# Designing a minibinder for a STAS/SEC14 domain protein

The target is a STAS/SEC14 domain-containing protein from Christiangramia.

Target sequence: MSASQKQVELGFVNLSFYKDHVISSIKEGSVIELEEINALLNECKKFFGDKPHIYISIRKNNYNVNPLMYSLLNDYKALKGIAIVTGKPQTLSTAIFESKFAHLPFKVFVNLEEAKLWVKNAI

Starting binder: MEVILTPKEKEALKKAYLIYQEARKNGEKTADDFGRYFYKILYFFVKRKYGIDDKKEIKKVIEQIIKQLSQ

The predicted pose of the binder on its target:
């Protein structure tokens, strides 16, 4: 079984790239601001170009995203949606809050399999 | 200190404030979590924008911001 086509490790995140989605795992204690968002966008643009894809975030760890940074995604048309995978109640509440800042489809799932099914329907 | 927000900052922070206030007004189960997250957003915003590390000073600036957002 083929896992991912490419893996990228940045200082704050591990990215696993697939044909139509990327799976992101951000490290414990990270604060996601402009520099971090730009690094994520650059890696996604390098791999996908203008191909439609979904960003899947596995939220096992505690980290903070400045939701003001979601406006940086307005011009990234290849990104068709964001999926959050978490079983933790606190992460669910913050994801719901964040979803109100997103200008693209934004959904929360309790497992990766459901997020992958959503990718098939969203692209 | 006097707080001056850019139009984009005020728009984003006002949106976060209203999301929290609406949850409170409606008695939503998420209201307490939204409040905690709203104040965390303000904490990191103030710390980054003004380079302040002292929690008491950050809290004073937060109070001024909320006053502006509630107008």
């Amino acid at each position: 079984m083929s896992a991912s086509q490419k893996q990228v490790e940045l200082g704050f995140v591990n990215l696993s790239f697939y044909k139509d989605h990327v799976i992101s795992s951000i490290k414990e204690g990270s604060v996601i601001e402009l520099e971090e968002i730009n690094a994520l966008l650059n890696e996604c643009k390098k791999f996908f170009g203008d191909k439609p894809h979904i960003y899947i975030s596995i939220r096992k760890n505690n980290y903070n995203v400045n939701p003001l940074m979601y406006s940086l995604l307005n011009d990234y048309k290849a990104l068709k949606g964001i999926a959050i995978v978490t079983g933790k109640p606190q992460t669910l509440s913050t994801a719901i809050f964040e979803s109100k800042f997103a200008h693209l489809p934004f959904k929360v799932f309790v497992n990766l399999e459901e997020a992958k099914l959503w990718v098939k329907n969203a692209i | 200190m006097e707080v001056i927000l850019t139009p984009k900052e005020k728009e984003a922070l006002k949106k976060a404030y209203l999301i929290y206030q609406e949850a409170r007004k409606n008695g939503e189960k998420t209201a307490d979590d939204f409040g905690r997250y709203f104040y965390k957003i303000l904490y990191f915003f103030v710390k980054r924008k003004y380079g302040i590390d002292d929690k008491k000073e950050i809290k004073k600036v937060i109070e001024q911001i909320i006053k502006q957002l509630s107008q």

All structures here, and all verdicts on whether a mutation raises, lowers or preserves binding, come from computation rather than measurement.

## Along the binder's two helices

The first candidate changes alanine 12 to proline, lysine 15 to alanine and phenylalanine 44 to leucine, and is predicted to bind far worse than the starting design, the initial running best. Originally, Ala12 rests on the target's Leu68, Lys15 hydrogen-bonds to the backbone of its Lys100, and Phe44 lies against its Asn64. The mutant has no reliable modelled complex. Proline may disrupt the first helix, but the three effects cannot be separated.

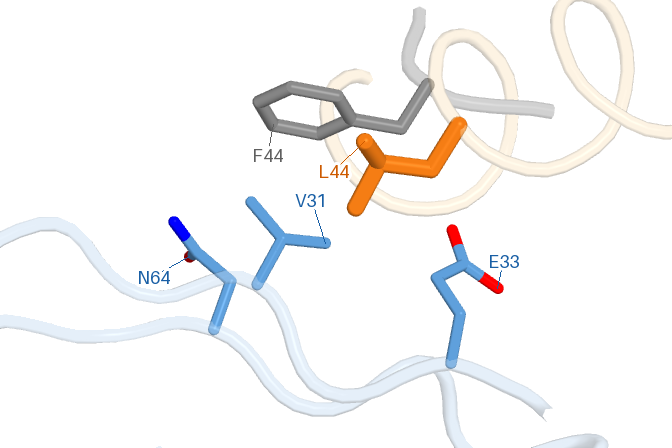
Phenylalanine 44 to leucine near target Val31, Glu33 and Asn64, with the old side chain gray, the new one orange and target residues blue. In every panel, a dashed line is a polar contact in that particular model; the text counts only contacts that most of the models share.

Mutating lysine 15 to tyrosine, aspartate 33 to asparagine and phenylalanine 34 to tryptophan probably leaves the binder holding the target much less tightly. In the running best, Asp33 hydrogen-bonds to the target's Ser93, and Phe34 fits against its Ile96, Phe97 and Lys100. No convincing arrangement emerges for the mutant, perhaps because two bulkier rings crowd this patch.

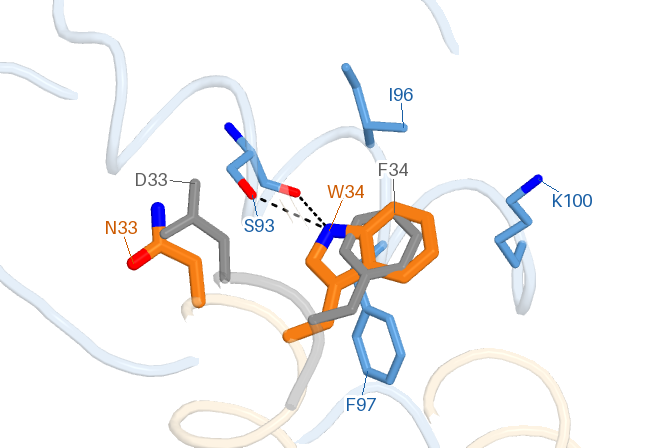
Phenylalanine 34 to tryptophan and aspartate 33 to asparagine beside target Ser93, Ile96, Phe97 and Lys100.

With alanine 12 to threonine, isoleucine 41 to asparagine and phenylalanine 45 to tyrosine, the binder is expected to grip more tightly. Thr12 keeps the target's Leu68 and adds its Pro67 and Phe101. Asn41 trades packing on the target's Pro67 and Phe97 for a hydrogen bond to its Val65 backbone, while Tyr45 only grazes the surface. Fuller packing and a polar partner for the target's loop could both help. All three mutations are carried forward.

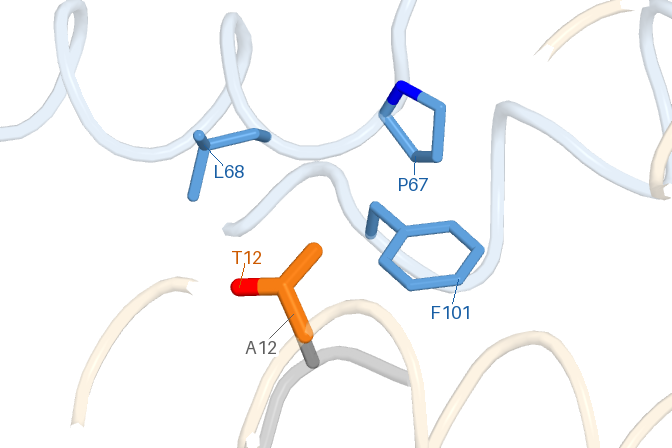
Alanine 12 to threonine beside target Pro67, Leu68 and Phe101.

Following phenylalanine 34 to arginine, phenylalanine 44 to tyrosine and arginine 48 to phenylalanine, the target is predicted to be bound far worse than by the running best. The mutant cannot be placed with confidence. It puts a charge where Phe34 met nonpolar side chains and removes Arg48's salt bridge to the target's Glu36, and either could be costly.

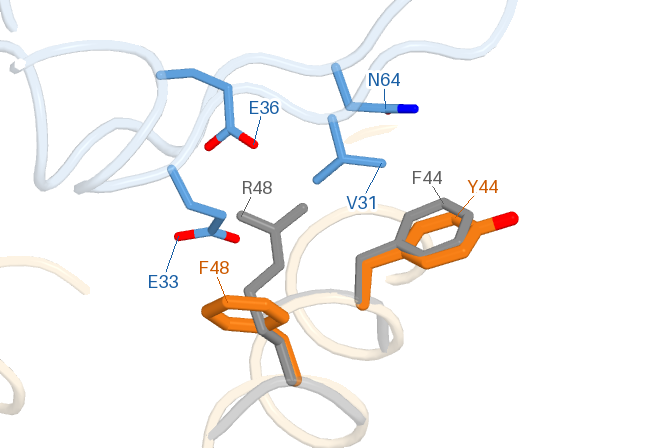
Arginine 48 to phenylalanine and phenylalanine 44 to tyrosine, laid onto the earlier design's pose near target Val31, Glu33, Glu36 and Asn64.

## The first helix and its neighbours

Lysine 8 to leucine probably leaves the binder holding the target much more tightly. Lys8, early in the first helix, only brushes the target's Leu68 and Ser71, whereas Leu8 settles against both. A nonpolar side chain plausibly covers the target's leucine better than a flexible, charged one. This candidate becomes the running best.

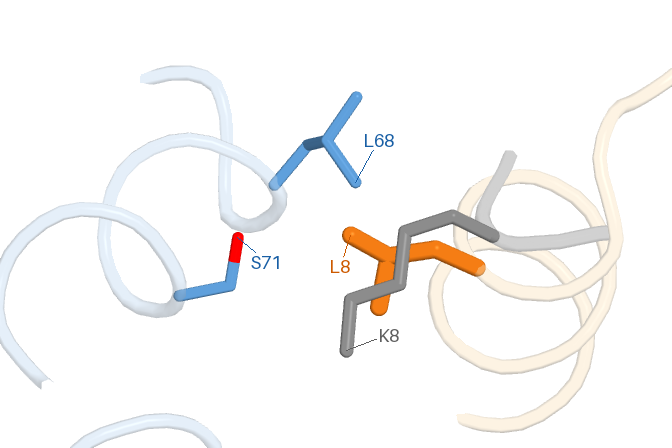
Lysine 8 to leucine beside target Leu68 and Ser71.

The alanine 16 to leucine form is predicted to grip far less tightly. Ala16 sits against the target's Phe97 and Phe101, and leucine additionally reaches its Pro67 and Tyr70. However, the binder's Leu8 leaves the target's Ser71, Thr12 leaves its Pro67, and Lys15 loses its backbone hydrogen bond. The larger side chain seems to displace the helix, so added contacts at one position need not mean a better fit.

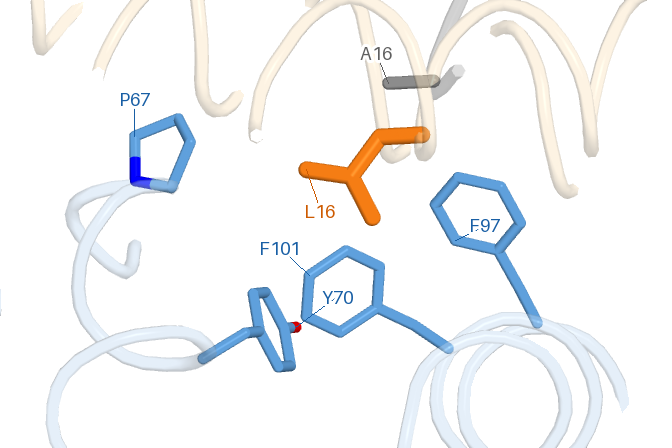
Alanine 16 to leucine among target Pro67, Tyr70, Phe97 and Phe101.

After alanine 16 to glycine, aspartate 33 to glutamate and phenylalanine 44 to leucine, computed binding is far worse than for the running best. Gly16 scarcely reaches the target's two phenylalanines, Glu33 lacks aspartate's hydrogen bond to the target's Ser93, and Leu44 keeps the same partners as before. Losing alanine's methyl group may leave a gap and loosen the helix, though this candidate does not isolate that effect.

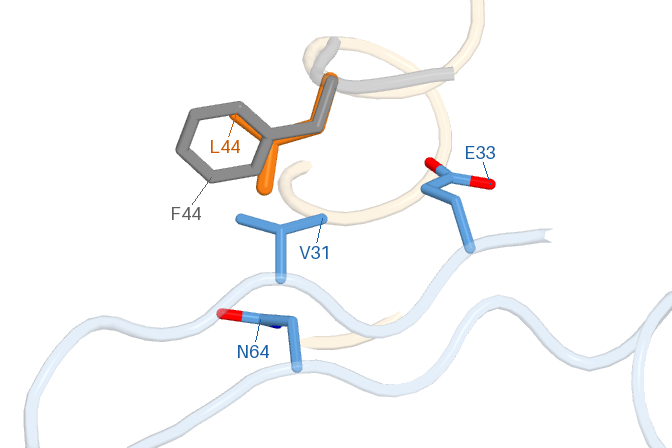
Phenylalanine 44 to leucine near target Val31, Glu33 and Asn64.

## The centre and edges of the interface

Tyrosine 37 to isoleucine probably weakens binding greatly. From the second helix, Tyr37 spans the target's Asn64, Thr94, Phe97 and Glu98, hydrogen-bonding to Glu98 and the Val65 backbone. Isoleucine packs against the target's Ser93, Thr94 and Phe97 but makes neither bond, and the binder's Asn41 also loses its bond to Val65. The site appears to need both tyrosine's reach and its polar tip.

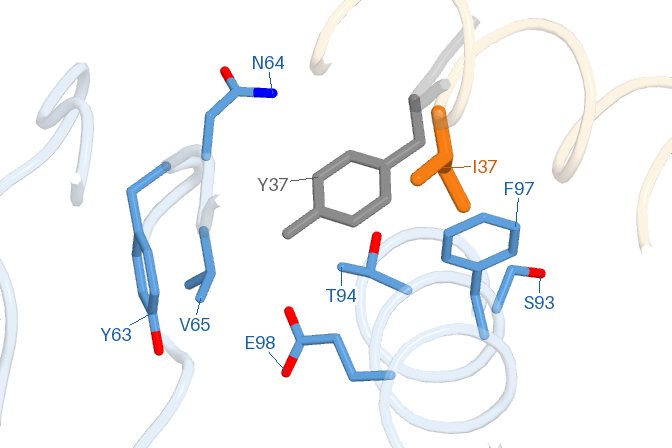
Tyrosine 37 to isoleucine near target Asn64, Val65, Ser93, Thr94, Phe97 and Glu98.

Carrying lysine 15 to methionine, aspartate 33 to asparagine and phenylalanine 34 to lysine, the binder is expected to grip far less tightly. No dependable complex is obtained. Lys34 would bring a charge to the target's Ile96 and Phe97, and Met15 cannot supply lysine's side-chain hydrogen bond, so there is more than one plausible cause.

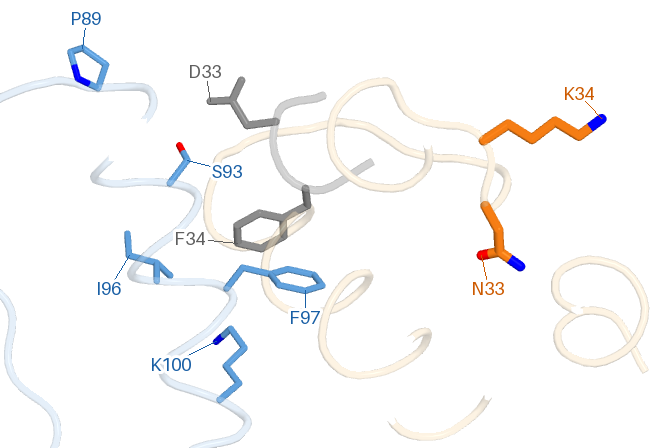
Phenylalanine 34 to lysine and aspartate 33 to asparagine, laid onto the earlier design's pose near target Ser93, Ile96, Phe97 and Lys100.

Following glutamate 9 to lysine and arginine 48 to lysine, predicted binding falls far below that of the running best. Glu9 lies against the target's Leu68, while Arg48 engages its Val31 backbone, Glu33 and Glu36. The mutant's position is unresolved. Lysine preserves arginine's charge but may be unable to bridge several partners, and the charge reversal at position 9 could matter too.

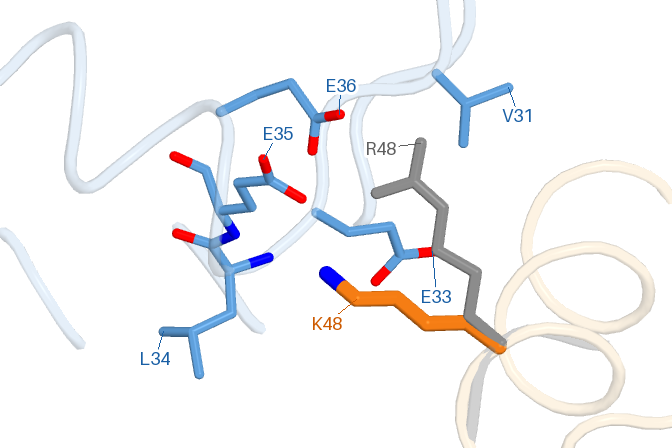
Arginine 48 to lysine, laid onto the earlier design's pose near target Val31, Glu33, Glu35 and Glu36.

Leucine 8 to glutamine, alanine 16 to leucine and tyrosine 37 to phenylalanine together probably leave binding much weaker. The model finds no trustworthy placement. Leu16 is already unfavorable alone, so the result cannot reveal the cost of making position 8 polar or removing Tyr37's hydroxyl.

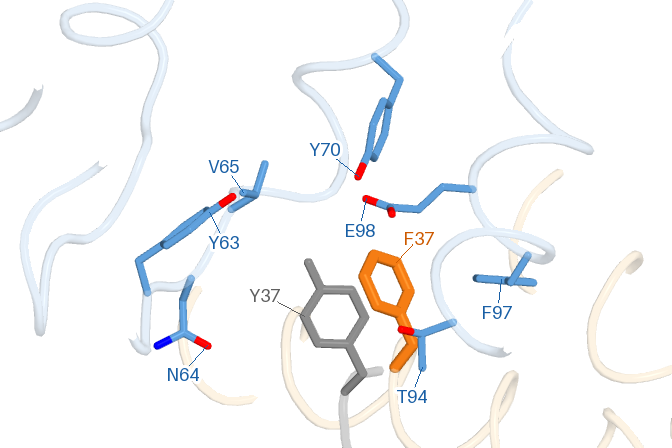
Tyrosine 37 to phenylalanine near target Asn64, Val65, Thr94, Phe97 and Glu98.

The form with leucine 8 to proline, glutamate 9 to glycine and alanine 16 to serine is predicted to grip far less tightly. It too lacks a credible complex. Proline and glycine replace two residues that cover the target's Leu68, and both tend to destabilize helices. Serine's own effect remains unknown.

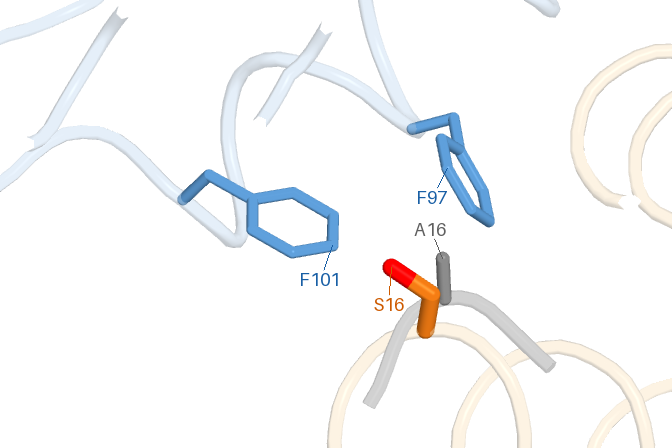
Alanine 16 to serine beside target Phe97 and Phe101.

## Around the target's Pro67 and Ser93

Following leucine 13 to tryptophan and threonine 30 to phenylalanine, the target is expected to be bound better than by the running best. Leu13 has no consistent target contact, but Trp13 reaches the target's Asn66 and Pro67. In the binder's loop, Thr30 only skims the target's Ser93, whereas Phe30 covers its Leu92, Ser93 and Ile96. The wider packing seems to outweigh hydrogen bonds lost by the binder's Asp33 and Asn41. Both mutations are kept, with the credit undivided.

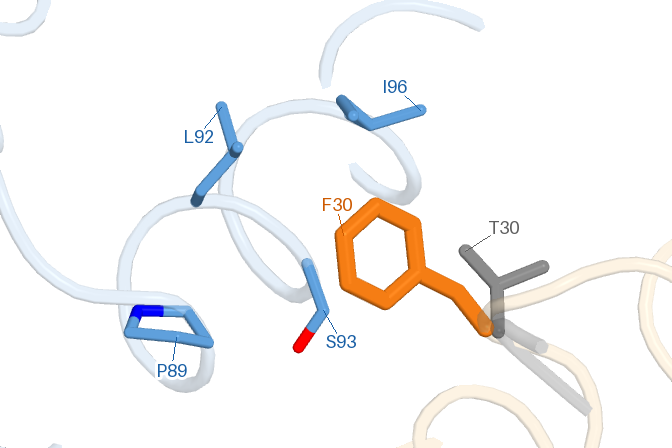
Threonine 30 to phenylalanine near target Pro89, Leu92, Ser93 and Ile96.

Alanine 16 to glutamate probably leaves the binder far weaker. No reliable complex is modelled, but glutamate would force both bulk and charge into the snug space beside the target's Phe97 and Phe101.

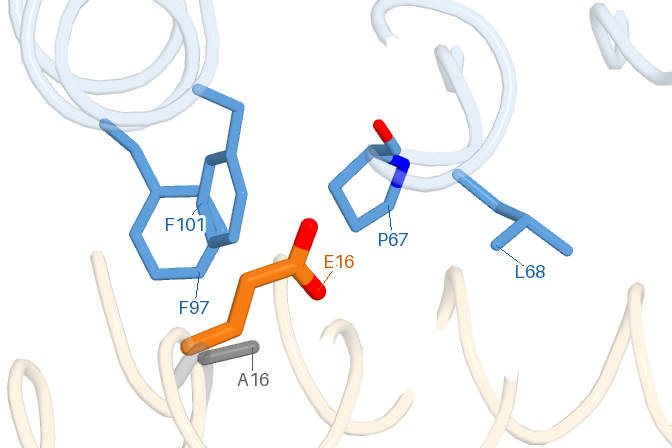
Alanine 16 to glutamate, laid onto the earlier design's pose near target Pro67, Leu68, Phe97 and Phe101.

With alanine 16 to proline, phenylalanine 30 to histidine and tyrosine 37 to threonine, the computed grip is far looser. The binder's placement is again uncertain. Proline may bend the first helix, histidine is a more polar cover for the target's Leu92 and Ile96, and threonine lacks tyrosine's reach.

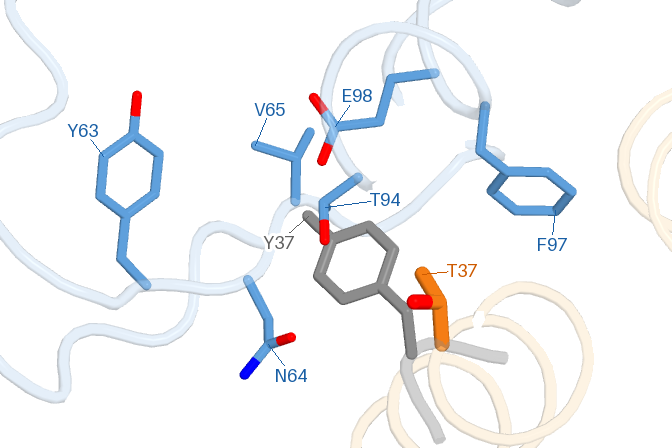
Tyrosine 37 to threonine near target Asn64, Val65, Thr94, Phe97 and Glu98.

## Around the target's Phe97 and Asn64

After alanine 16 to glutamine, isoleucine 19 to methionine and tyrosine 37 to arginine, the target is predicted to be bound far worse than by the running best. All three positions lose contact with the target's Phe97. Arg37 hydrogen-bonds to the target's Asn64 but gives up tyrosine's bonds to Val65 and Glu98. Uncovering Phe97 is a likely contributor.

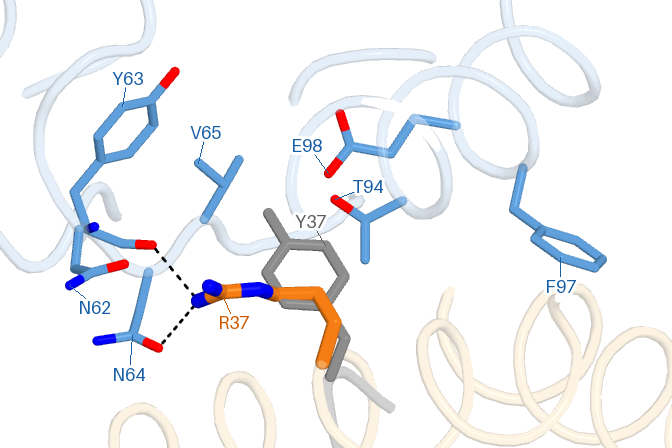
Tyrosine 37 to arginine near target Asn64, Val65, Thr94, Phe97 and Glu98.

Lysine 40 to histidine probably leaves the binder holding the target much less tightly. Like lysine, His40 lies against the target's Asn64, and it adds a hydrogen bond there. Elsewhere, the binder's Asp33 regains its bond to the target's Ser93, but Tyr37 loses its bond to Glu98 and Phe44 leaves Asn64. These mixed changes do not clearly explain so large a drop.

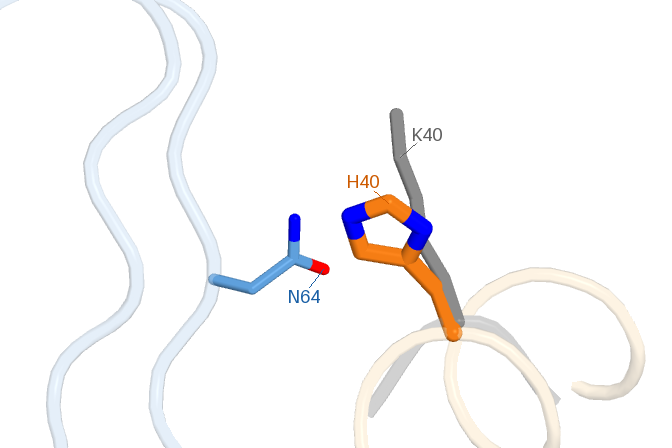
Lysine 40 to histidine beside target Asn64.

## What the target wants from a binder

The best design overall carries Leu8, Thr12, Trp13, Phe30, Asn41 and Tyr45. Its interface is modelled with confidence, and it is predicted to bind far better than the starting design.

Final binder: MEVILTPLEKETWKKAYLIYQEARKNGEKFADDFGRYFYKNLYFYVKRKYGIDDKKEIKKVIEQIIKQLSQ

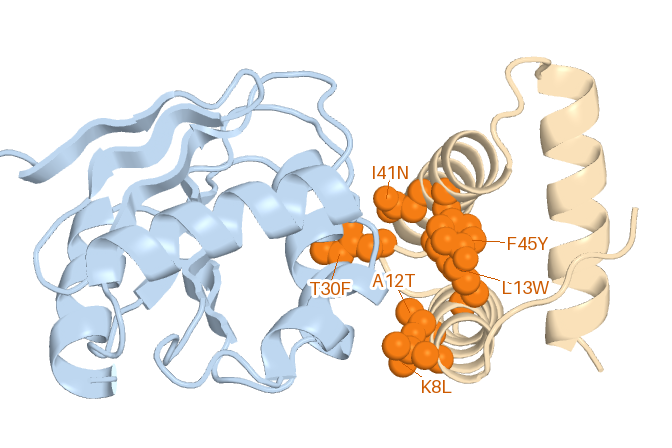
The final complex, with the target pale blue, the binder pale orange and side chains that differ from the start as orange spheres.

The predictions favor close nonpolar packing on the target's Leu68, Phe97 and Phe101. On the binder, that means leucine at position 8, a small alanine at 16, and retention of Ile19 and Phe34. Thr12 and the aromatic rings at 13 and 30 extend the coverage, although each is supported only in combination.

They also favor well-placed polar groups. The binder's Tyr37 links the target's Val65 and Glu98, while Lys15, Asn41 and Arg48 reach its backbone and Arg48 pairs with its Glu36. Of these, only Tyr37 is tested alone. Lysine is preferred to histidine at position 40.

The predictions argue against bulk or charge at binder position 16 and against a shorter, purely nonpolar residue at 37. Less directly, they discourage charge at 34, proline or glycine in the first helix, and any new contact that displaces those already in place.